Scientist: A valine sits in the cysteine-rich loop of our target, a 2Fe-2S ferredoxin-type domain-containing protein from Gammaproteobacteria, and the heavy chain of an antibody Fv gathers around it.

The target reads: MAKVTFYKSGNSFDIPNNSSFIELEYFESNELPFGCHVAACATCVIDVIYGTQNISQKNEAEHDLLNDLDINGDKRRLGCQCVIHGDVTIEPLK

The starting Fv reads: VH: EVQLVQSGAEVKKPGESLKISCKGSGYTSKYDVMGWVRQMPGKGLEWMGDILVGYSITTYSEKFKVQVTISADKSISTAYLQWSSLKASDTAMYYCARIPFTGDLFGNSPYLYWGQGTLVTVSS VL: DIVMTQTPLSLSVTPGQPASISCRSSQSLLRNNGNTDLHWYLQKPGQSPQLLIYKVSDRASGVPDRFSGSGSGTDFTLKISRVEAEDVGVYYCSQDSRISLTFGQGTKVEIK

This is the structural model for those sequences.
Amino acid sequence: MAKVTFYKSGNSFDIPNNSSFIELEYFESNELPFGCHVAACATCVIDVIYGTQNISQKNEAEHDLLNDLDINGDKRRLGCQCVIHGDVTIEPLK
Amino acid sequence: EVQLVQSGAEVKKPGESLKISCKGSGYTSKYDVMGWVRQMPGKGLEWMGDILVGYSITTYSEKFKVQVTISADKSISTAYLQWSSLKASDTAMYYCARIPFTGDLFGNSPYLYWGQGTLVTVSS
Amino acid sequence: DIVMTQTPLSLSVTPGQPASISCRSSQSLLRNNGNTDLHWYLQKPGQSPQLLIYKVSDRASGVPDRFSGSGSGTDFTLKISRVEAEDVGVYYCSQDSRISLTFGQGTKVEIK
């Protein structure tokens, strides 16, 4: 299991190692909203605060969508495209 | 005019492979999402999965993720649904449907355009 | 998966009279971003599904204003203010607000 912590709330959730952040949707108290699950919307957009090395690399679809929406950045990810490999701290953009 | 045209009806035997297609025409976007929906005879609709056609990123219903493969060819705006080994229980109508990109930062969009359906019959 | 339950499963309506279809979800469809991705589709006899209402209450392009949607949380309603012959078919609610997309079991609307 790997821990996802929400930076502002401090709340955390354990999901399987090498799984997608989409697994957070199994928790009723999940703080990360999801939409399309395939990088075609920005509903799940986050900043990675700590643990960037514990998340899969940003893929081409993420770069292109975030650039086209003019919200790309070094810490910026689409949560539905993130695969967890260790503990991370994130914050939804909202 | 946006249209989704699916491949024709199929009659197959158990154990055979099959790949059916859904081609989009009209206004397209690299952010177009194509989904597959099953309707068994006399039954309701079941979501199978979605694909982002321009990047071949997929999401699957848990029920279907080990049973089918969803793929795409972006150069011809086509999505595919594929079985490696058909079962009689795969007999159904299969619809593709399209979610146009809206730029909405905080919401999902519904299936706005639907293909005509592909009837797959699997019998010995 | 979120279970979507429609009532009634079948509805016979005199032309010109109102019709109402209920859709209930096993969990709240309200997202923490304020969205509720609850949609309604109509499948006319022998046809593909078509979008009627999206995001609870928004009519799709070309859908007459006799169709309206309402509801929140777990309870949603599709209303047809005056049913016409062209409105026959099976109505499905759907959600894609959580985990995966699910449909209700459908409500068949007929003219009597």

How do they meet?

Colleague: Every structure here is a computed model, and every outcome a prediction rather than a measurement. Numbering runs sequentially along each chain. The heavy chain surrounds that valine, target Val38, and reaches the helix carrying Asp64 and Asp68. The light chain covers the target from Glu25 to Phe34.

Scientist: Heavy-chain Leu52 rests against target Val38 and Ala39. What does Leu52 to Asp do?

Colleague: Predicted binding is essentially unchanged, so the start remains the running best. Asp keeps Val38 but loses Ala39, suggesting leucine's full bulk is dispensable.

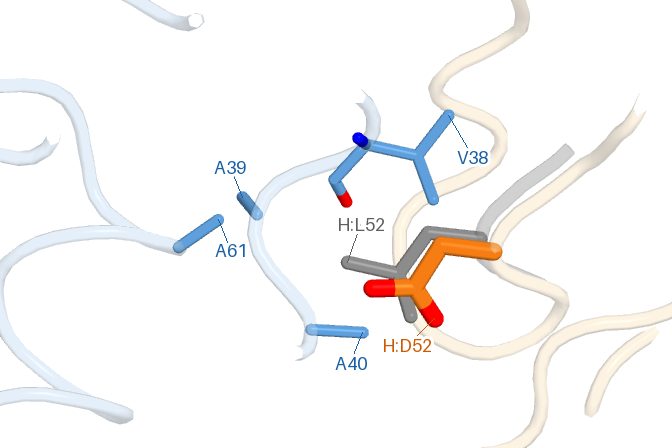
Heavy-chain Leu52 to Asp, with the old side chain gray, the new one orange, and target residues including Val38 and Ala39 blue. These views use one predicted model apiece and draw its polar contacts as dashes; only those that persist from model to model count as bonds in the text.

Scientist: What about light-chain Asn32 to Ser with Asn35 to Thr? Asn32 hydrogen-bonds to the backbone of target Asn30 and Glu31, while Asn35 has no steady contact.

Colleague: The pair is expected to enhance affinity and becomes the running best. Ser32 keeps the Glu31 bond, Thr35 makes no lasting contact, and heavy-chain Asn108 gains target Cys36. The smaller serine may fit more easily, though this mutant cannot separate the mutations.

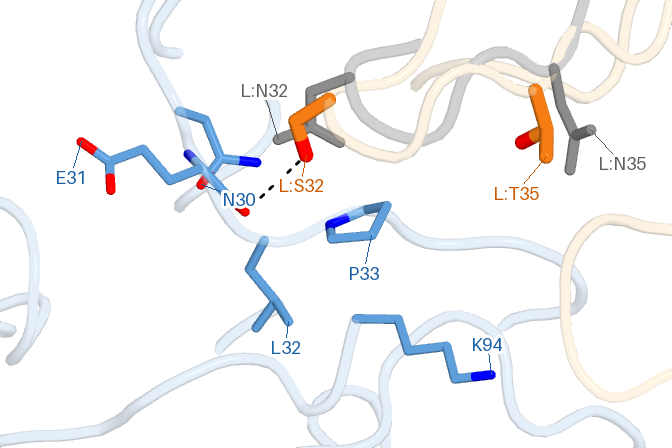
Light-chain Asn32 to Ser and Asn35 to Thr, with target Asn30, Glu31 and Pro33.

Scientist: Heavy-chain Tyr55 lies on target Glu60 and Ala61 and hydrogen-bonds to Asp64; light-chain Asn33 touches target Pro33. How do Tyr55 to Arg and Asn33 to Ser fare?

Colleague: They are predicted to diminish binding sharply. The model finds no reliable placement, so the new contacts are unknown. Losing the ring against the helix is one possible cause.

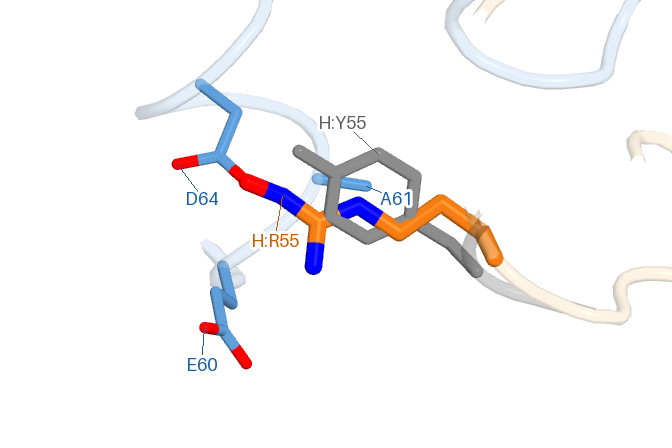
Heavy-chain Tyr55 to Arg, with target Glu60, Ala61 and Asp64.

Scientist: Take heavy-chain Asn108 to Asp with light-chain Arg31 to Leu. Asn108 touches target Gly35 and Cys36; Arg31 touches target Pro33 and Thr43 and hydrogen-bonds to the Phe34 backbone.

Colleague: Predicted binding is reduced. Asp108 keeps both neighbours, but Leu31 retains only Pro33. The missing hydrogen bond may matter, as may the shift in charge.

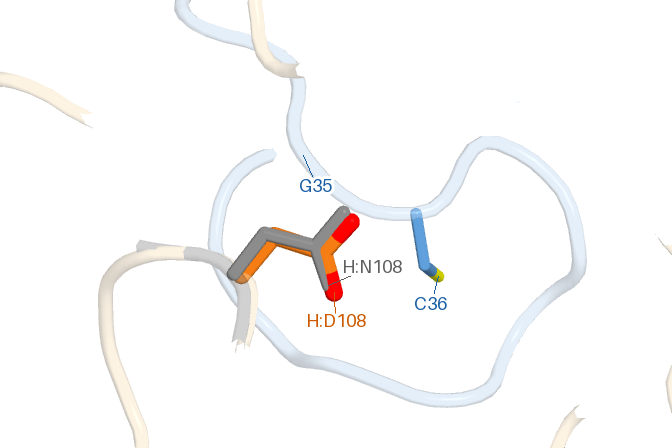
Heavy-chain Asn108 to Asp, with target Gly35 and Cys36.

Scientist: And heavy-chain Leu105 to Ile with Gly107 to His? Both original residues bond to target Thr43 through their backbones, and Leu105 touches target Leu69.

Colleague: These are predicted to be tolerated, without displacing the running best. Ile105 keeps its contacts and adds a backbone bond to target Ala42, while His107 only grazes Thr43. Gain and loss may cancel.

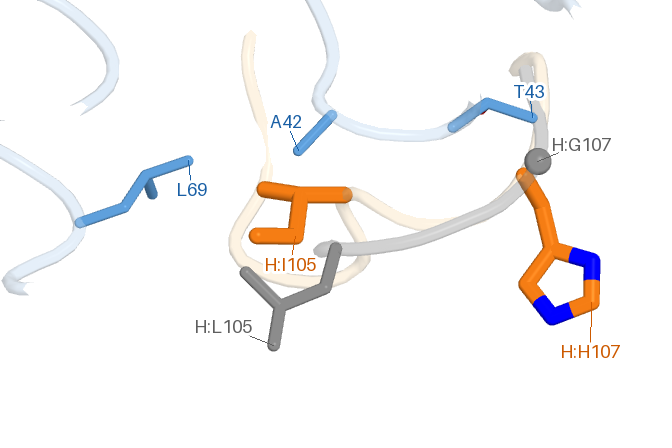
Heavy-chain Leu105 to Ile and Gly107 to His, with target Ala42, Thr43 and Leu69.

Scientist: Light-chain Ser32 bonds to the backbone of target Glu31. What happens on reverting Ser32 to Asn?

Colleague: That is expected to reduce affinity. Asn regains the bond to target Asn30, but the heavy chain loses contacts with target Leu69 and Cys36. Since light-chain Thr35 stays, the serine itself appears to help. An extra hydrogen bond need not improve the whole interface.

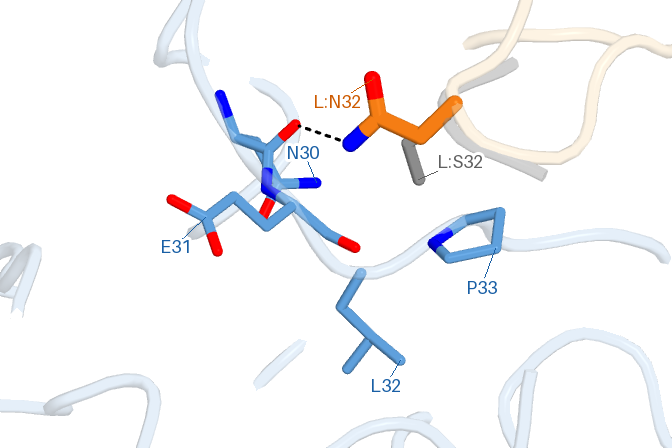
Light-chain Ser32 to Asn, with target Asn30 through Pro33.

Scientist: Suppose we combine light-chain Ser32 to Phe and Asn33 to Phe, replacing the residues on target Glu31 and Pro33?

Colleague: Predicted binding is greatly reduced. Both rings reach target Lys94, and Phe33 still meets Pro33, but the Glu31 bond goes and light-chain Arg31 leaves Pro33. The rings probably crowd this loop.

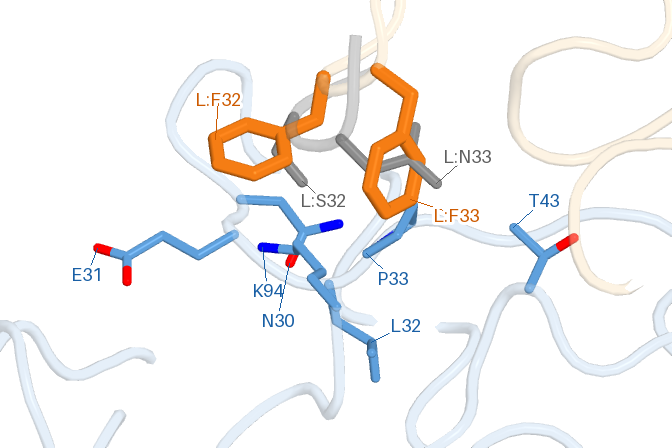
Light-chain Ser32 to Phe and Asn33 to Phe, with target Glu31, Pro33 and Lys94.

Scientist: Heavy-chain Phe101 touches target Leu65, and light-chain Arg31 holds the target's Phe34 backbone. What of Phe101 to Asp with Arg31 to Gly?

Colleague: The combination is predicted to be severely damaging. The antibody sits differently, with Asp101 bonding to the backbone of target Asp74, near its like charge, and Gly31 brushing target Gln53. Removing both side chains plausibly unseats the original arrangement.

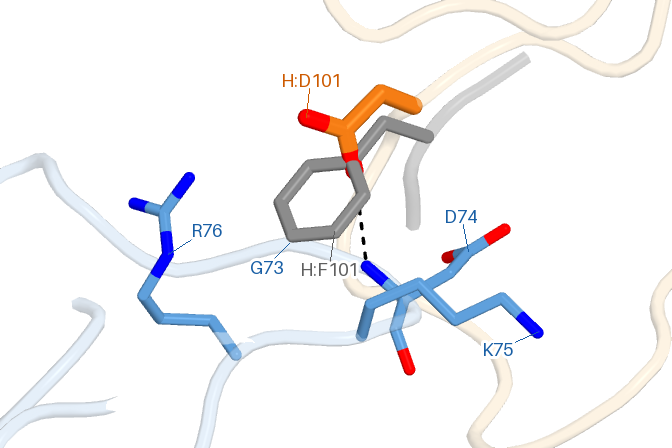
Heavy-chain Phe101 to Asp, with the old binder laid onto the new pose near target Gly73 through Arg76.

Scientist: Consider heavy-chain Val33 to Tyr with Leu105 to Asn. Val33 meets target Val38, and Leu105 meets target Thr43 and Leu69.

Colleague: This mutant is expected to reduce affinity substantially. The binding orientation changes: Tyr33 still touches Val38, but Asn105 merely skims target Gly35 and Cys36. Either added bulk or lost hydrophobic contact could be responsible.

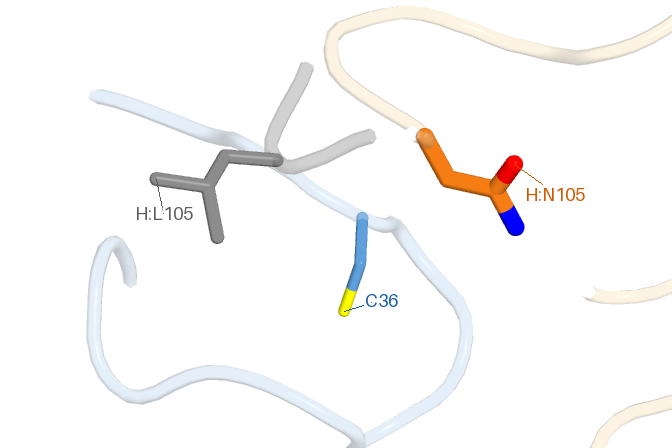
Heavy-chain Leu105 to Asn, with the old binder laid onto the new pose near target Cys36.

Scientist: How about heavy-chain Phe101 to Leu with light-chain Asp96 to Pro? Phe101 rests on target Leu65, and Asp96 hardly reaches target Gly35.

Colleague: They are predicted to diminish binding. Leu101 loses Leu65 and only brushes target Ala40, while Pro96 stays marginal. Despite new contacts elsewhere, leucine's shorter reach or proline's backbone constraint may be costly.

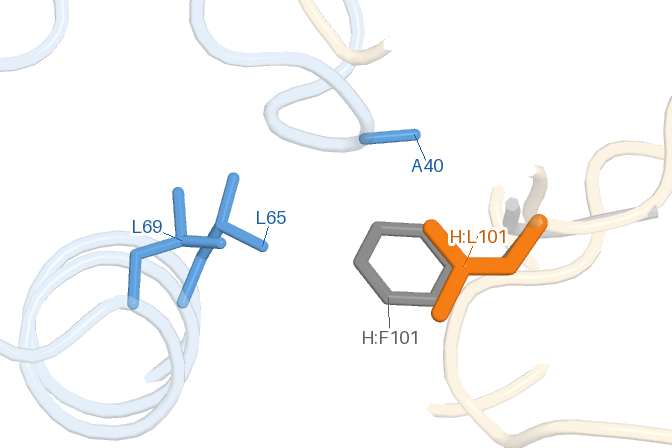
Heavy-chain Phe101 to Leu, with target Ala40, Leu65 and Leu69.

Scientist: Heavy-chain Leu105 has its backbone bond to target Thr43 and its contact with Leu69. What does Leu105 to Phe give?

Colleague: Predicted binding is about the same, and leucine stays. The ring trades those contacts for target Ala42, Ile71 and Lys94, so this patch seems to accept several hydrophobic shapes.

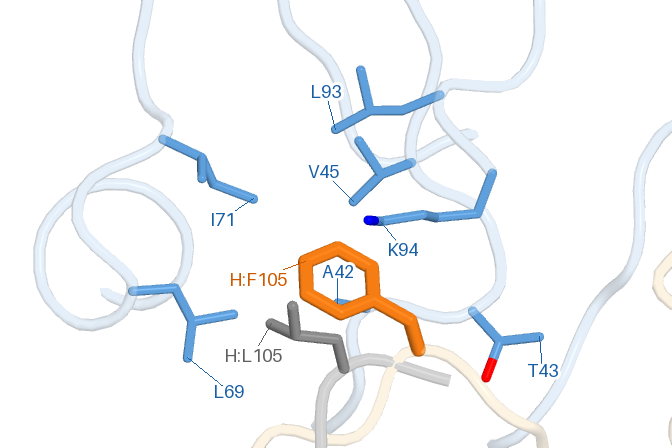
Heavy-chain Leu105 to Phe, with target Ala42, Leu69, Ile71 and Lys94.

Scientist: Now pair heavy-chain Asn108 to Val with light-chain Arg31 to Ser. The former sits on target Gly35 and Cys36, the latter on target Pro33, Phe34 and Thr43.

Colleague: This is predicted to be damaging. Val108 keeps only Gly35, and Ser31 scarcely reaches Pro33. Both lose contact, so either could contribute.

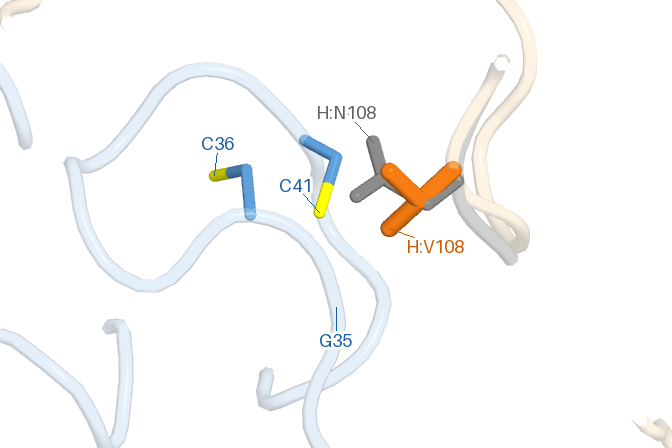
Heavy-chain Asn108 to Val, with target Gly35, Cys36 and Cys41.

Scientist: Heavy-chain Val33 lies against target Val38. What follows from Val33 to Ile?

Colleague: Predicted binding falls steeply. Ile keeps Val38 and adds target Ala40, but heavy-chain Thr59 loses target His37 and Val38. In a snug site, one extra carbon may be enough to push a neighbour away.

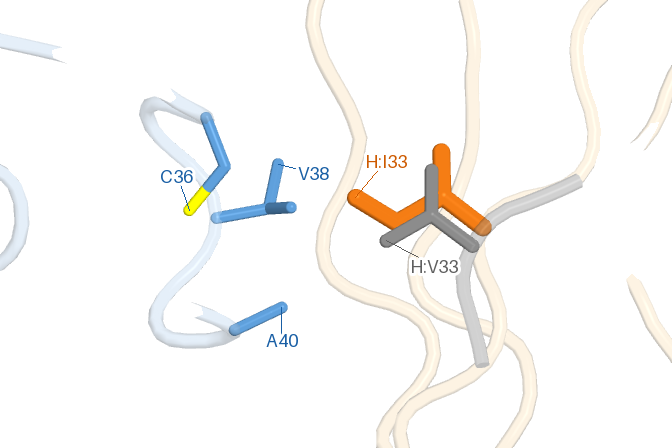
Heavy-chain Val33 to Ile, with target Cys36, Val38 and Ala40.

Scientist: Heavy-chain Tyr31 hydrogen-bonds to target Asp68 and the backbone of Asp64 and Leu65. And Tyr31 to Phe?

Colleague: It is expected to reduce affinity greatly. The ring lies against those same residues, but the hydrogen bonds vanish. That points to the hydroxyl as an anchor on this acidic helix.

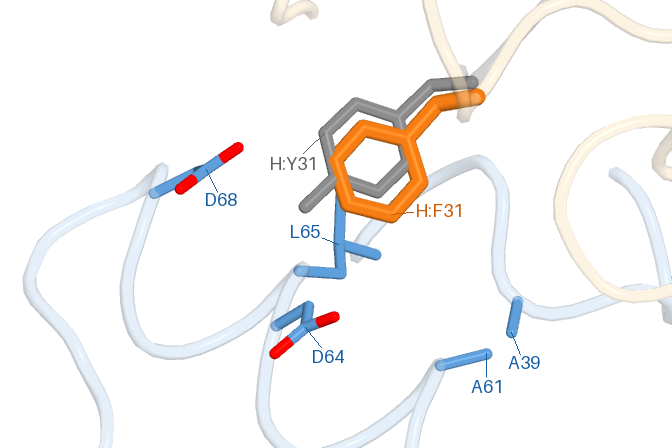
Heavy-chain Tyr31 to Phe, with target Asp64, Leu65 and Asp68.

Scientist: What does light-chain Arg31 to Ser do alone, given arginine's contacts with target Pro33, Thr43 and the Phe34 backbone?

Colleague: It is predicted to diminish binding. Ser only grazes Pro33 and is probably too short for the backbone bond. This mutation could therefore explain the earlier loss with heavy-chain Asn108 to Val.

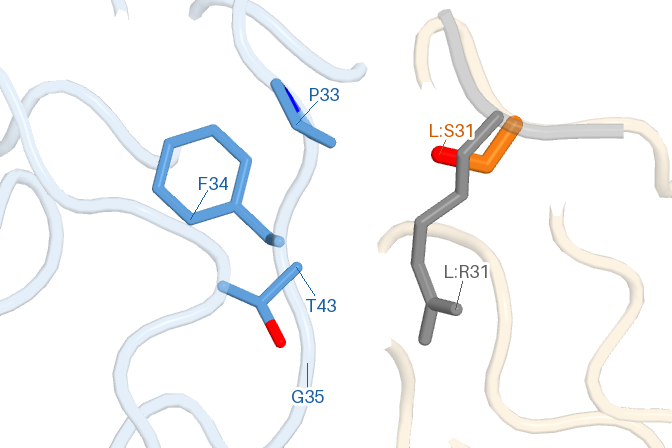
Light-chain Arg31 to Ser, with target Pro33, Phe34 and Thr43.

Scientist: Heavy-chain Leu52 still rests on target Val38 and Ala39. How does Leu52 to Asn fare?

Colleague: It is predicted to boost binding and joins the running best. Asn keeps touching Val38 and hydrogen-bonds to its backbone, while heavy-chain Asn108 gains bonds to the target backbone at Gly35 and Cys36. An amide can donate a hydrogen bond where charged Asp cannot, which may explain their different outcomes.

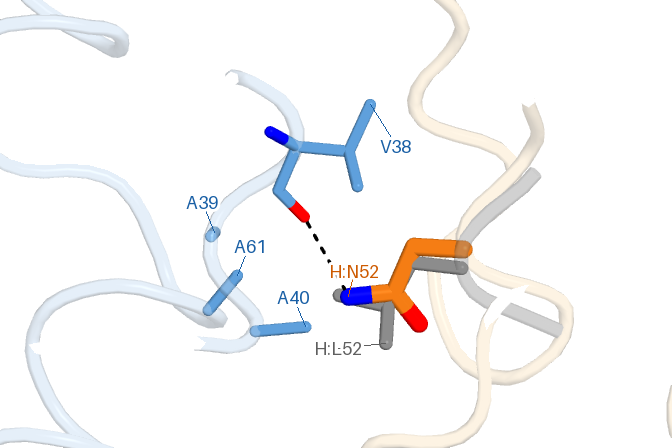
Heavy-chain Leu52 to Asn, with target Val38, Ala39 and Ala40.

Scientist: Heavy-chain Asp50 just brushes target Val38, and heavy-chain Gly107 bonds through its backbone to target Thr43. What about Asp50 to Trp with Gly107 to Asn?

Colleague: Predicted binding is reduced. Trp50 meets target Cys36 and Val38 and bonds to the Cys36 backbone, but Asn107 loses Thr43, and heavy-chain Asn108 loses its bond to target Gly35. Disturbing that heavy-chain loop may outweigh the new contacts, though neither mutation is isolated.

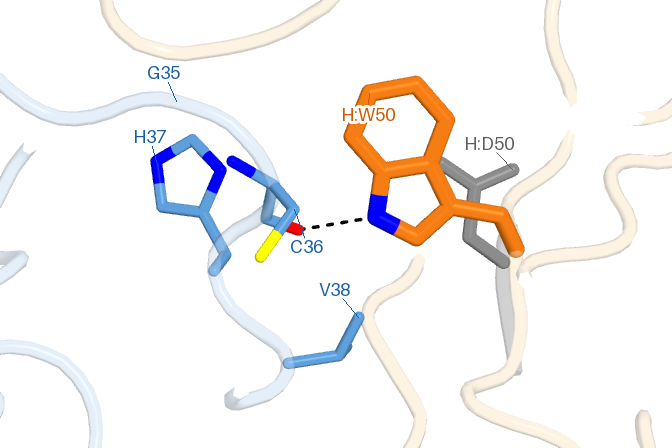
Heavy-chain Asp50 to Trp, with target Gly35 through Val38.

Scientist: And heavy-chain Tyr55 to Asn with light-chain Arg31 to Tyr? Tyr55 covers target Glu60, Ala61 and Asp64; Arg31 holds target Pro33 and Phe34.

Colleague: Together they are predicted to be very damaging. Asn55 makes only faint contact, and the new tyrosine keeps Pro33 without the Phe34 bond. Light-chain Ser32 also leaves target Glu31, so both sides of the interface seem to loosen.

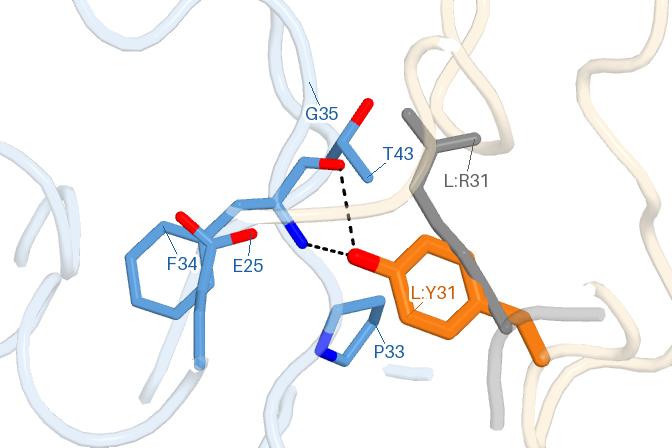
Light-chain Arg31 to Tyr, with target Glu25, Pro33 and Phe34.

Scientist: Which design comes out best overall?

Colleague: The one carrying heavy-chain Leu52 to Asn, light-chain Asn32 to Ser and light-chain Asn35 to Thr. Its predicted binding is greatly improved over the start, and its interface is modelled with confidence.

Its sequence is: VH: EVQLVQSGAEVKKPGESLKISCKGSGYTSKYDVMGWVRQMPGKGLEWMGDINVGYSITTYSEKFKVQVTISADKSISTAYLQWSSLKASDTAMYYCARIPFTGDLFGNSPYLYWGQGTLVTVSS VL: DIVMTQTPLSLSVTPGQPASISCRSSQSLLRSNGTTDLHWYLQKPGQSPQLLIYKVSDRASGVPDRFSGSGSGTDFTLKISRVEAEDVGVYYCSQDSRISLTFGQGTKVEIK

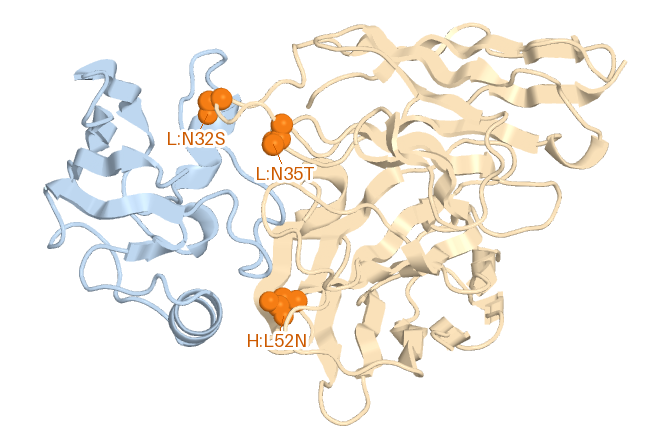
The whole final complex, with the target pale blue, the binder pale orange and side chains that differ from the start as orange spheres.

Scientist: So what does this target want from a binder?

Colleague: The predictions favor a close fit around target Val38 and hydrogen bonds to the backbone of its loop. On the heavy chain, that means compact Val33 and an amide at Asn52, with Ile57 and Thr59 alongside. Heavy-chain Gly107 and Asn108 also bond to the loop, though their separate worth is unresolved. On the light chain, long Arg31 reaches the target's Phe34 backbone, and small Ser32 suits target Glu31.

Along the acidic helix, the predictions favor heavy-chain Tyr31 with its hydroxyl, and probably Tyr55 and Phe101, although those change only in paired mutants. Heavy-chain position 105 is more forgiving, accepting Leu, Phe or, in a paired mutant, Ile.

They argue against enlarging heavy-chain Val33, placing rings at both light-chain positions 32 and 33, or shortening light-chain Arg31. A new contact is worth judging by what it costs the rest of the interface.